Designing a minibinder for an archaeal fructose-1,6-bisphosphatase

The target is an archaeal fructose-1,6-bisphosphatase, an enzyme that removes a phosphate from fructose 1,6-bisphosphate. The site includes its N-terminal strand, neighboring strands bearing Tyr27, Leu33 and Arg57, and a patch around Arg133, Phe136 and Glu137.

The target sequence, which may be one domain of the enzyme, is: MGTVVGVYDAALPASGRDLVAAGYALYGPITTLVVADDAGVSEEVVDRGNGDDGVSRSVVVDDLTLPDEPTVYGFGGRVPDWPAAFREYAREVEDELKLRYGGSMVGDVNQVVTYGGVFAYPALVDAPEGKLRLSFEANPIAYIIEAMGGASSDGSGSILDVEPEGLHDRVPLYIGNGRLIDRLEAALDDG

The starting design, a 93-residue minibinder, is: RKVVLVFTFEVYVFDDDGDVRLQINIILYIDGDNVDVYVEVKDNNGDDVSVEVDFYKLKSEDVFEFFFDFFSGFDIDESVALFLYDIVSFLLR

A model of the two together, with the target as the first chain:
């Protein structure tokens, strides 16, 4: 369970290029906060303590970057619903990386943030626009990943360059290390 | 003019027919000391989505209390309110 936040310097709907900050909170025994802006990305933890003063926050990482050696992948949707080109890409990736998919978007994205790799909620056969919303979910996630030195994609180019038609537009979301996203875009272009 | 977009609380509420997910979107329109707040609650039940939208007019000084009160109604960790307050307060100066 988690929260995703985007801060736009423009009236909505706006593209992700109008974001000036983004972040997410991942809830658990300890809450993790990841916040990105034009200065970089930081990770903090919130510890609830033993009940005297309650809550404390501490910076764990001041300049968070995506690990160079990707190790995990997590793909949403059902395999029968995946387009053939994406299914073929996924087959290659599962031979190279470890599966980390819990079914919580923020948790699954945080696995990629932590270990490097690729996360996707792809275009589906019956929902070619995907499940995630551009303005509320995809843009903030893409902003964070790109600020960390990774890449984001809607299948053909950076999420942040997608021009919305409406506030609730949906978009396929692919994020991770640049080479994994490049391979994905090439696979989708041929298929 | 800046807009803060707060999105996605995945809350599992089980009913007689299955899982229900709530998604909450909050949009702030900031004009000096005035803050217009739009709140959208989406109830994702399988493929169906229901949406309720509320509108609030606040002063910038009331934004933190609004977030704190609003999220307390969903039994959300206090650290979320602090996180959102830090981002929003930087923008409301």
């Amino acid at each position: 369970m988690g929260t995703v936040v985007g801060v736009y310097d423009a009236a909505l709907p706006a593209s992700g290029r109008d974001l000036v900050a983004a972040g997410y909170a991942l809830y658990g025994p300890i809450t993790t906060l990841v916040v990105a802006d034009d200065a970089g990305v930081s990770e903090e933890v919130v510890d609830r303590g033993n009940g005297d003063d309650g809550v404390s926050r501490s910076v764990v990482v001041d300049d968070l970057t995506l690990p160079d050696e990707p190790t995990v992948y997590g793909f949403g949707g059902r395999v029968p619903d995946w387009p053939a080109a994406f299914r073929e890409y996924a087959r290659e990736v599962e031979d190279e990386l470890k599966l980390r998919y819990g079914g919580s978007m923020v948790g699954d994205v945080n696995q990629v943030v932590t270990y490097g790799g690729v996360f996707a909620y792809p275009a589906l056969v019956d929902a070619p626009e995907g499940k995630l919303r551009l303005s509320f979910e995809a843009n903030p996630i893409a902003y964070i990943i790109e600020a960390m030195g990774g890449a984001s994609s809607d299948g053909s180019g950076s999420i942040l360059d997608v021009e919305p038609e409406g506030l609730h537009d949906r978009v396929p979301l692919y994020i991770g290390n640049g080479r994994l996203i490049d391979r994905l875009e090439a696979a989708l272009d041929d298929g | 003019r800046k807009v803060v977009l707060v999105f996605t609380f995945e809350v599992y509420v089980f009913d007689d027919d299955g899982d229900v997910r709530l998604q909450i979107n909050i949009i702030l329109y900031i004009d000096g000391d005035n803050v217009d707040v739009y709140v959208e609650v989406k109830d994702n039940n399988g493929d169906d989505v229901s949406v309720e939208v509320d509108f609030y007019k606040l002063k910038s000084e009331d934004v933190f209390e609004f977030f704190f009160d609003f999220f307390s109604g969903f039994d959300i960790d206090e650290s979320v309110a602090l996180f959102l307050y830090d981002i929003v307060s930087f923008l409301l100066r």

All structures and binding effects described here are computed, and none has been measured. Each candidate is built on the working design, the best so far, and compared with it.

What happens when the starting design takes V3T, F7W, F83H and L84I together? Predicted binding is essentially unchanged. The binder shifts, and its residue 83, on the second helix, leaves target Val5, Tyr24 and Leu33 for Tyr27 and Val46. Trp7, on the binder's first strand, settles against target Val5, while contacts with target Val7 and Leu167 disappear. Gains and losses may cancel, and the starting design stays.

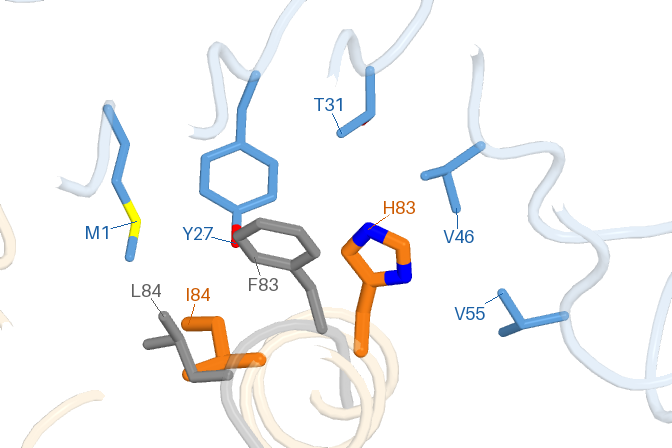
F83H and L84I near target Met1, Tyr27 and Val46, with the old binder laid onto the new pose, old side chains gray, new ones orange and target residues blue. Each close-up shows one of several predicted models, with close polar atoms joined by dashes; some don't hold up in repeat predictions, and the text doesn't count them.

What does K2Q do in the binder's opening loop? It is predicted to be tolerated, with no gain, and is not kept. Lysine only grazes target Tyr8 and Asp9, and glutamine is similarly loose beside Asp9, Ala10 and Ala11, so the positive charge seems to contribute little.

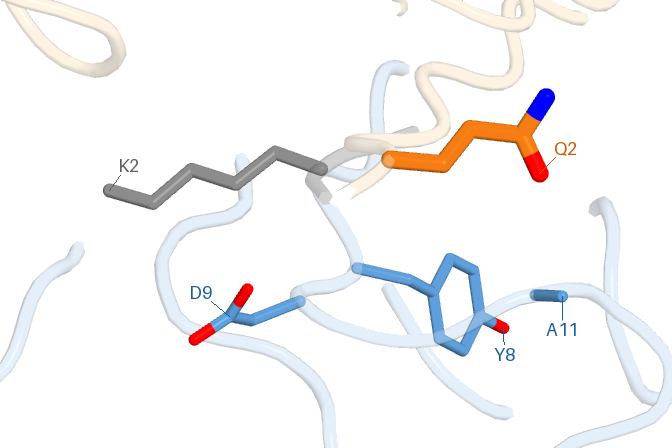
K2Q beside target Tyr8, Asp9 and Ala11.

How does F7Y fare on the first strand? The candidate ranks about level and is set aside. Binder Phe7 merely brushes target Thr3 and Val4, whereas tyrosine rests on Val5. The binder also moves, gaining contact with target Met1, Ser104 and Met105 but giving up Val7 and Leu167, apparently an even trade.

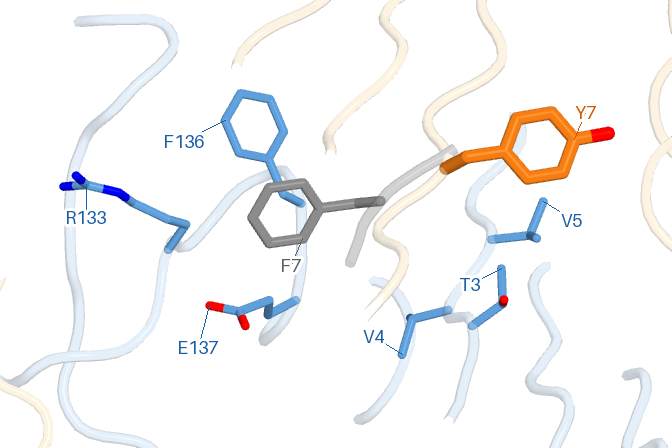
F7Y with target Thr3, Val4 and Val5.

What comes of combining E10V, E40Y, V80S and F83W? Predicted binding is unchanged, so none is kept. Binder Val10 makes a backbone hydrogen bond with target Val4 and leans on Phe136 and Glu137. Binder residue 40 exchanges a salt bridge to target Arg133 and a hydrogen bond to His168 for packing on Leu167 and His168. Its Ser80 and Trp83 sit much as their predecessors do. New packing may simply offset the lost polar bonds.

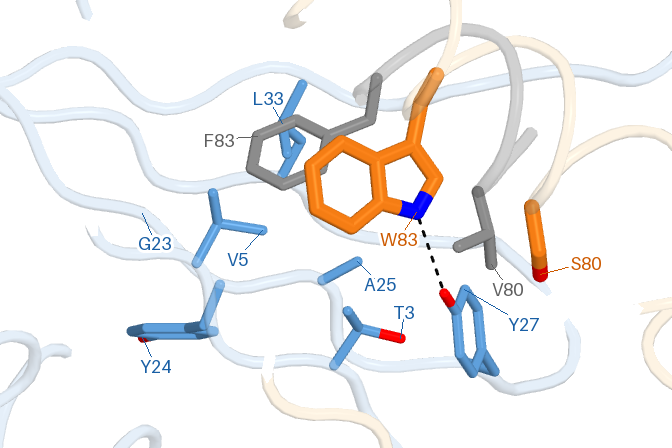
F83W and V80S among target Val5, Ala25, Tyr27 and Leu33.

Does S79N matter on the second helix? By the model, the candidate is no more or less likely to bind. Serine scarcely reaches target Thr31, while the longer asparagine lies against Arg48. Binder Gln23 also gains a hydrogen bond to target Glu137, but the starting design remains.

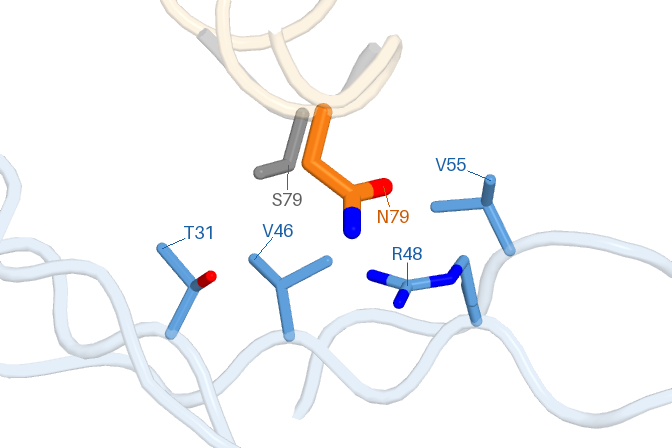
S79N near target Thr31 and Arg48.

What about K42R, on the third strand? Predicted binding is improved, and this becomes the working design. Lysine has only glancing contact with target Arg133, and arginine brings its positive charge close to that residue, which would normally be unfavorable. The bond from binder Gln23 to target Glu137 reappears, but it also came with S79N, to no benefit. The contacts do not explain this gain.

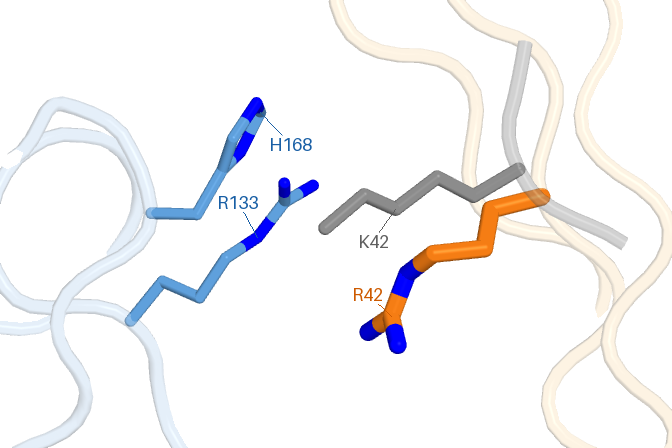
K42R beside target Arg133 and His168.

How do V4Q, Y12L, V80S and F83Y affect the new working design? The set is predicted to be tolerated, no more, and is dropped. The first strand slides, so binder Val6 pairs its backbone with target Tyr8 instead of Gly6, and binder Leu12 pairs with target Gly2. Meanwhile binder residue 4 loses its hold on target Tyr8 and Leu12, and residue 83 leaves target Val5, Ala25 and Leu33 for Val46. The strand appears to have more than one workable alignment.

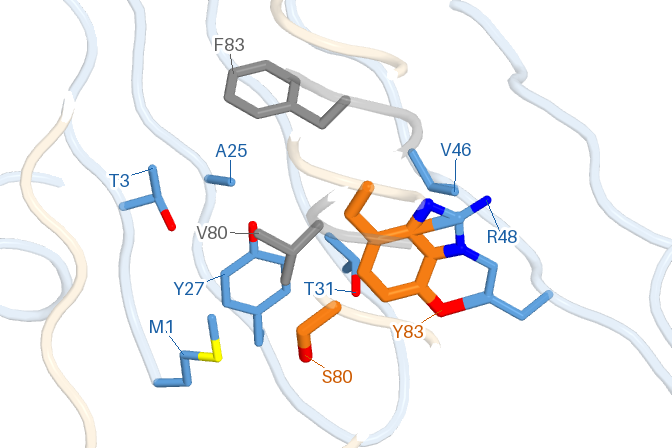
F83Y and V80S near target Met1, Tyr27 and Val46.

What is the effect of D86Y on the second helix? It is predicted to be advantageous and is carried forward. Binder Asp86 forms a salt bridge with target Arg57, and tyrosine packs against that arginine instead. Exposed salt bridges compete with water and are often worth little, while a ring can cover an arginine's broad side chain, which may explain the preference.

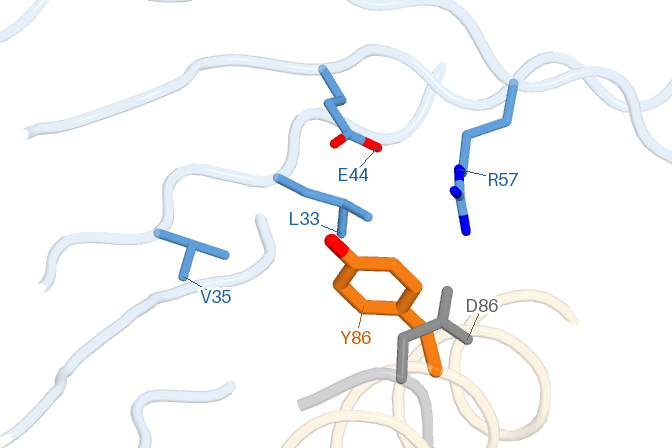
D86Y with target Leu33, Glu44 and Arg57.

What happens with L5I, V6L, F7Y and Q23Y? Predicted binding is sharply reduced, and the candidate is discarded. The binder adopts a different pose: its residue 5 moves from target Val7 to Val5, residue 6 pairs with target Val4 instead of Gly6, and residue 7 moves from target Val5 to Tyr27. Binder Tyr23 lacks the glutamine's bond to target Glu137. The displaced strand is a plausible cause, though no single substitution can be blamed.

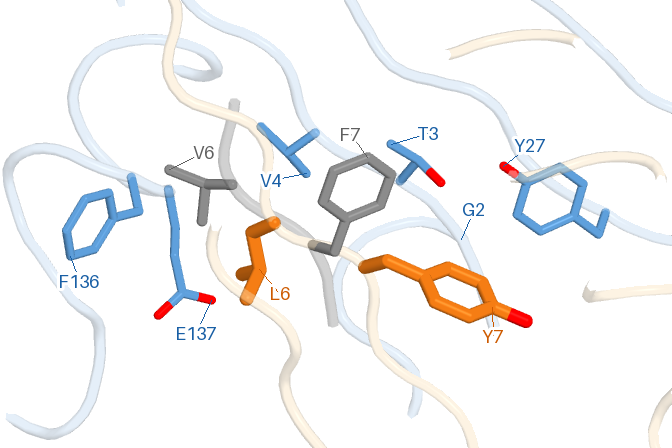
V6L and F7Y near target Val4, Tyr27 and Glu137, with the old binder laid onto the new pose.

And with V3Y, N25I, F83T and L91I? The candidate ranks higher, and all four enter the working design. Binder Tyr3 reaches target Val7 and Val20, where valine made little contact. On the second strand, Ile25 gives up a hydrogen bond to target Arg133 but keeps a nonpolar side chain against Phe136. The small Thr83 leaves the patch around target Val5 and Leu33 for Tyr27, and Ile91 stays on target Val7. Better hydrophobic fit may help, but the credit belongs to the group.

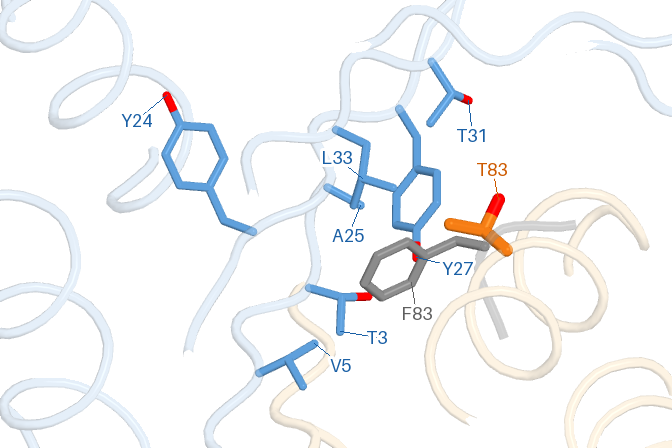
F83T among target Val5, Tyr27 and Leu33.

How does I25D compare? This candidate is less likely to bind, by the model, so isoleucine stays. Aspartate gains a salt bridge with target Arg133 and still touches Phe136, while binder Phe9 loses target Met1 and Tyr27. Stripping water from a charge beside an aromatic ring may cost more than the salt bridge returns.

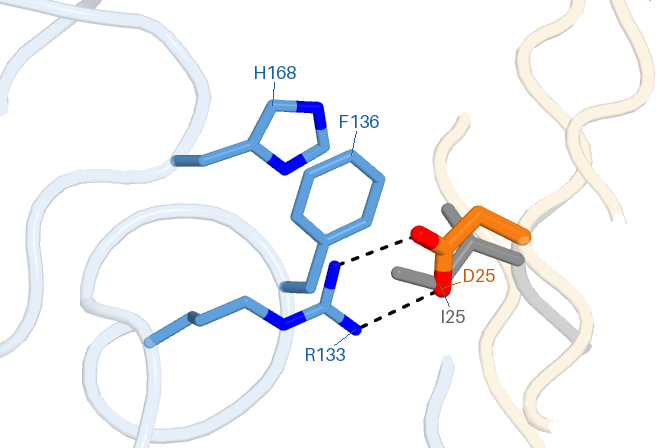
I25D next to target Arg133 and Phe136.

What if T8V accompanies I25D? The pair is predicted to be severely damaging and is not kept. On the first strand, Val8 retains backbone pairing with target Val4 but has no hydroxyl to bond to the backbone of Phe136. Binder Asp25 again bridges to target Arg133, but now loses its packing on Phe136 and sits near the negative Glu137. That repulsion may add to the penalty.

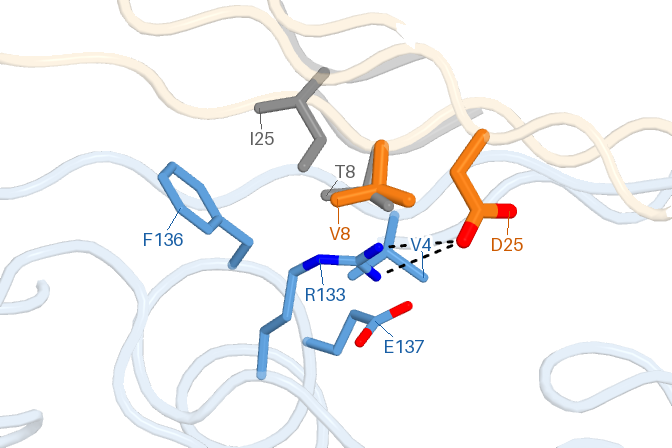
T8V and I25D with target Val4, Arg133, Phe136 and Glu137.

Does Y3F make a difference? Predicted binding is about the same, and tyrosine stays. Without the hydroxyl, the binder's ring only skims target Val7 and Val20, suggesting that close packing there is not essential.

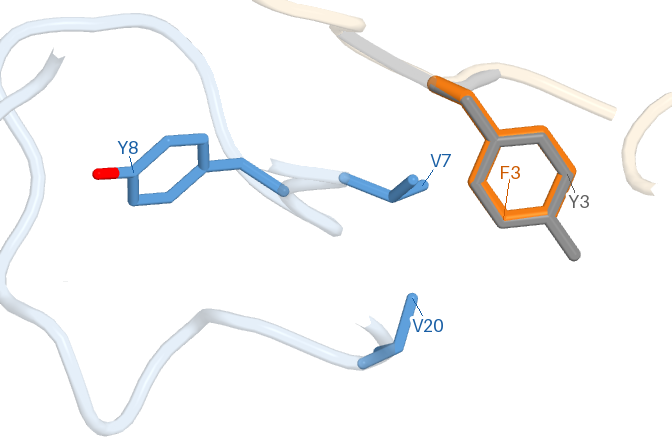
Y3F near target Val7, Tyr8 and Val20.

What do Y3R and V4N do to the same loop? Predicted binding is improved, and both join the working design. Binder Arg3 leaves the nonpolar patch to form a salt bridge with target Asp9, while Asn4 loses valine's backbone bond to target Tyr8 and its packing on Leu12. Binder Val6 takes over both roles as the strand slides by two residues. A similar slide earlier brought no gain, so the new charge pair may matter, although neither substitution is tested alone.

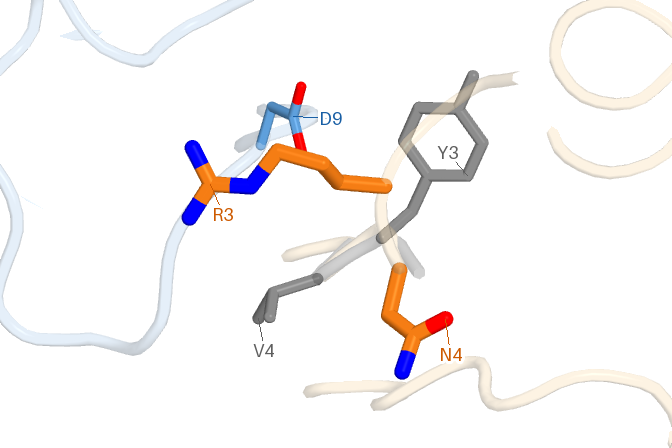
V4N and Y3R beside target Asp9, with the old binder laid onto the new pose.

Where do L5T, V80I, L84I and F90L lead? The candidate ranks far lower and is dropped. Binder Leu5 lies against target Val7 and Asp9, but the shorter, polar threonine hardly reaches the target. On the helix, Ile80 keeps target Tyr27 and adds Met1, Ile84 stays on target Thr3, and Leu90 finds target Val35. Lost packing at binder position 5 is one suspect, but the helix substitutions could also disturb the binder's own fold.

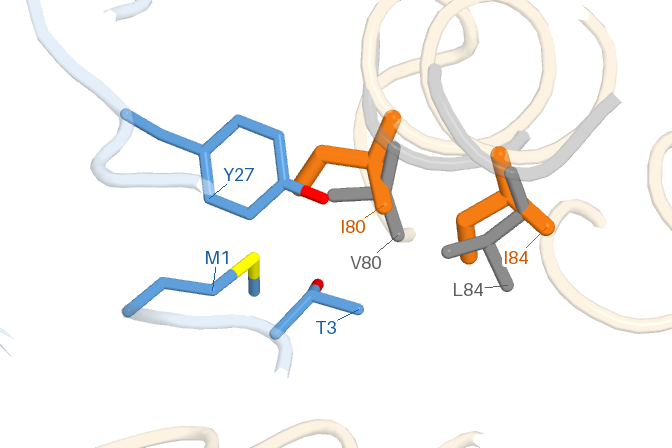
V80I and L84I with target Met1, Thr3 and Tyr27.

How do T8V and F9H fare together? By the model, the candidate is much less likely to bind, and the working design stands. The strand slides back, so binder residue 8 pairs with target Val4 instead of Gly6. Binder residue 9 leaves target Val5 for Met1 and Tyr27, with the histidine hydrogen bonding to target Thr3. The salt bridge from binder Arg3 to target Asp9 breaks, which may account for part of the loss.

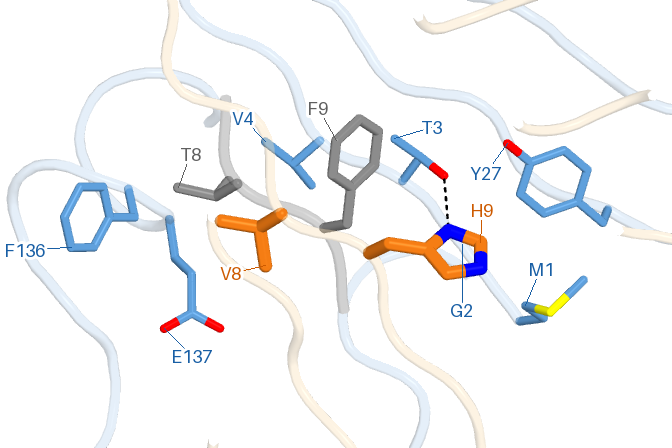
T8V and F9H near target Thr3, Val4 and Tyr27, with the old binder laid onto the new pose.

What does T8V do alone? It is predicted to be tolerated, without benefit, so threonine stays. Valine has a similar shape and keeps the backbone pairing with target Gly6 and the packing on Tyr8 and Phe136, losing only the side-chain hydrogen bond. The previous loss therefore points to F9H, alone or in combination with T8V.

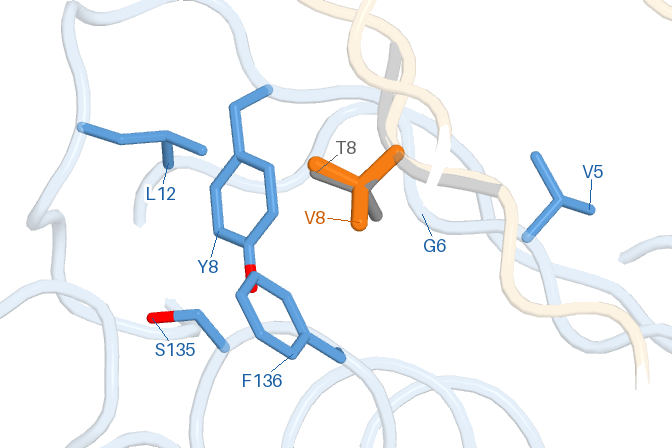
T8V with target Gly6, Tyr8 and Phe136.

The best design overall is the one produced by Y3R and V4N. Relative to the start it carries V3R, V4N, N25I, K42R, F83T, D86Y and L91I. It ranks far higher, and its predicted interface is confident.

Its sequence is: RKRNLVFTFEVYVFDDDGDVRLQIIIILYIDGDNVDVYVEVRDNNGDDVSVEVDFYKLKSEDVFEFFFDFFSGFDIDESVALTLYYIVSFILR

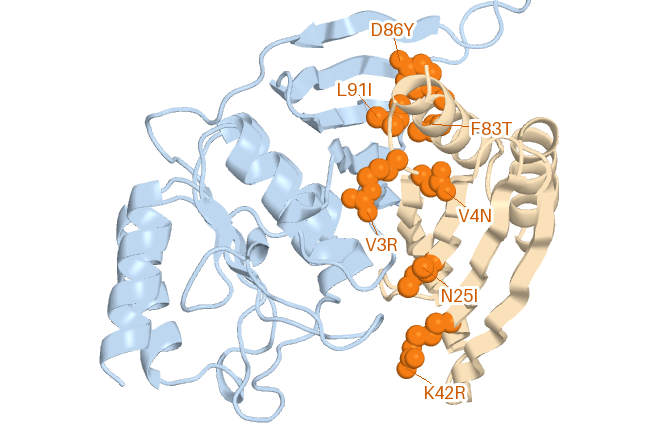
The final complex, with the target pale blue, the binder pale orange and side chains that differ from the start as orange spheres.

The predictions favor a binder that extends the target's sheet, with binder residues 6, 8, 10 and 12 pairing their backbones with target Tyr8, Gly6, Val4 and Gly2. Along that strand they favor nonpolar Leu5 and Phe9 against target Val7 and Val5, and either threonine or valine at binder position 8. Just before it, the preferred design has Arg3 facing target Asp9.

Beside target Phe136, they favor nonpolar binder side chains, Ile25 and Ile27, while binder Glu10 and Glu40 pair with target Arg133. Binder Arg42 is also preferred, for unclear reasons. On the helix they favor Tyr86, which in the final model packs on target Leu33 and Arg57 and hydrogen bonds to Glu44 and Arg57. Binder Ile87 and Ile91 cover target Val5, Leu33 and Val7, and position 83 needs no large ring.

The predictions disfavor aspartate at binder position 25 and, less certainly, polar replacements at 5 and 9. They do not reward every salt bridge: at binder positions 25 and 86, an uncharged side chain that packs on the target is preferred to an aspartate that pairs with an arginine.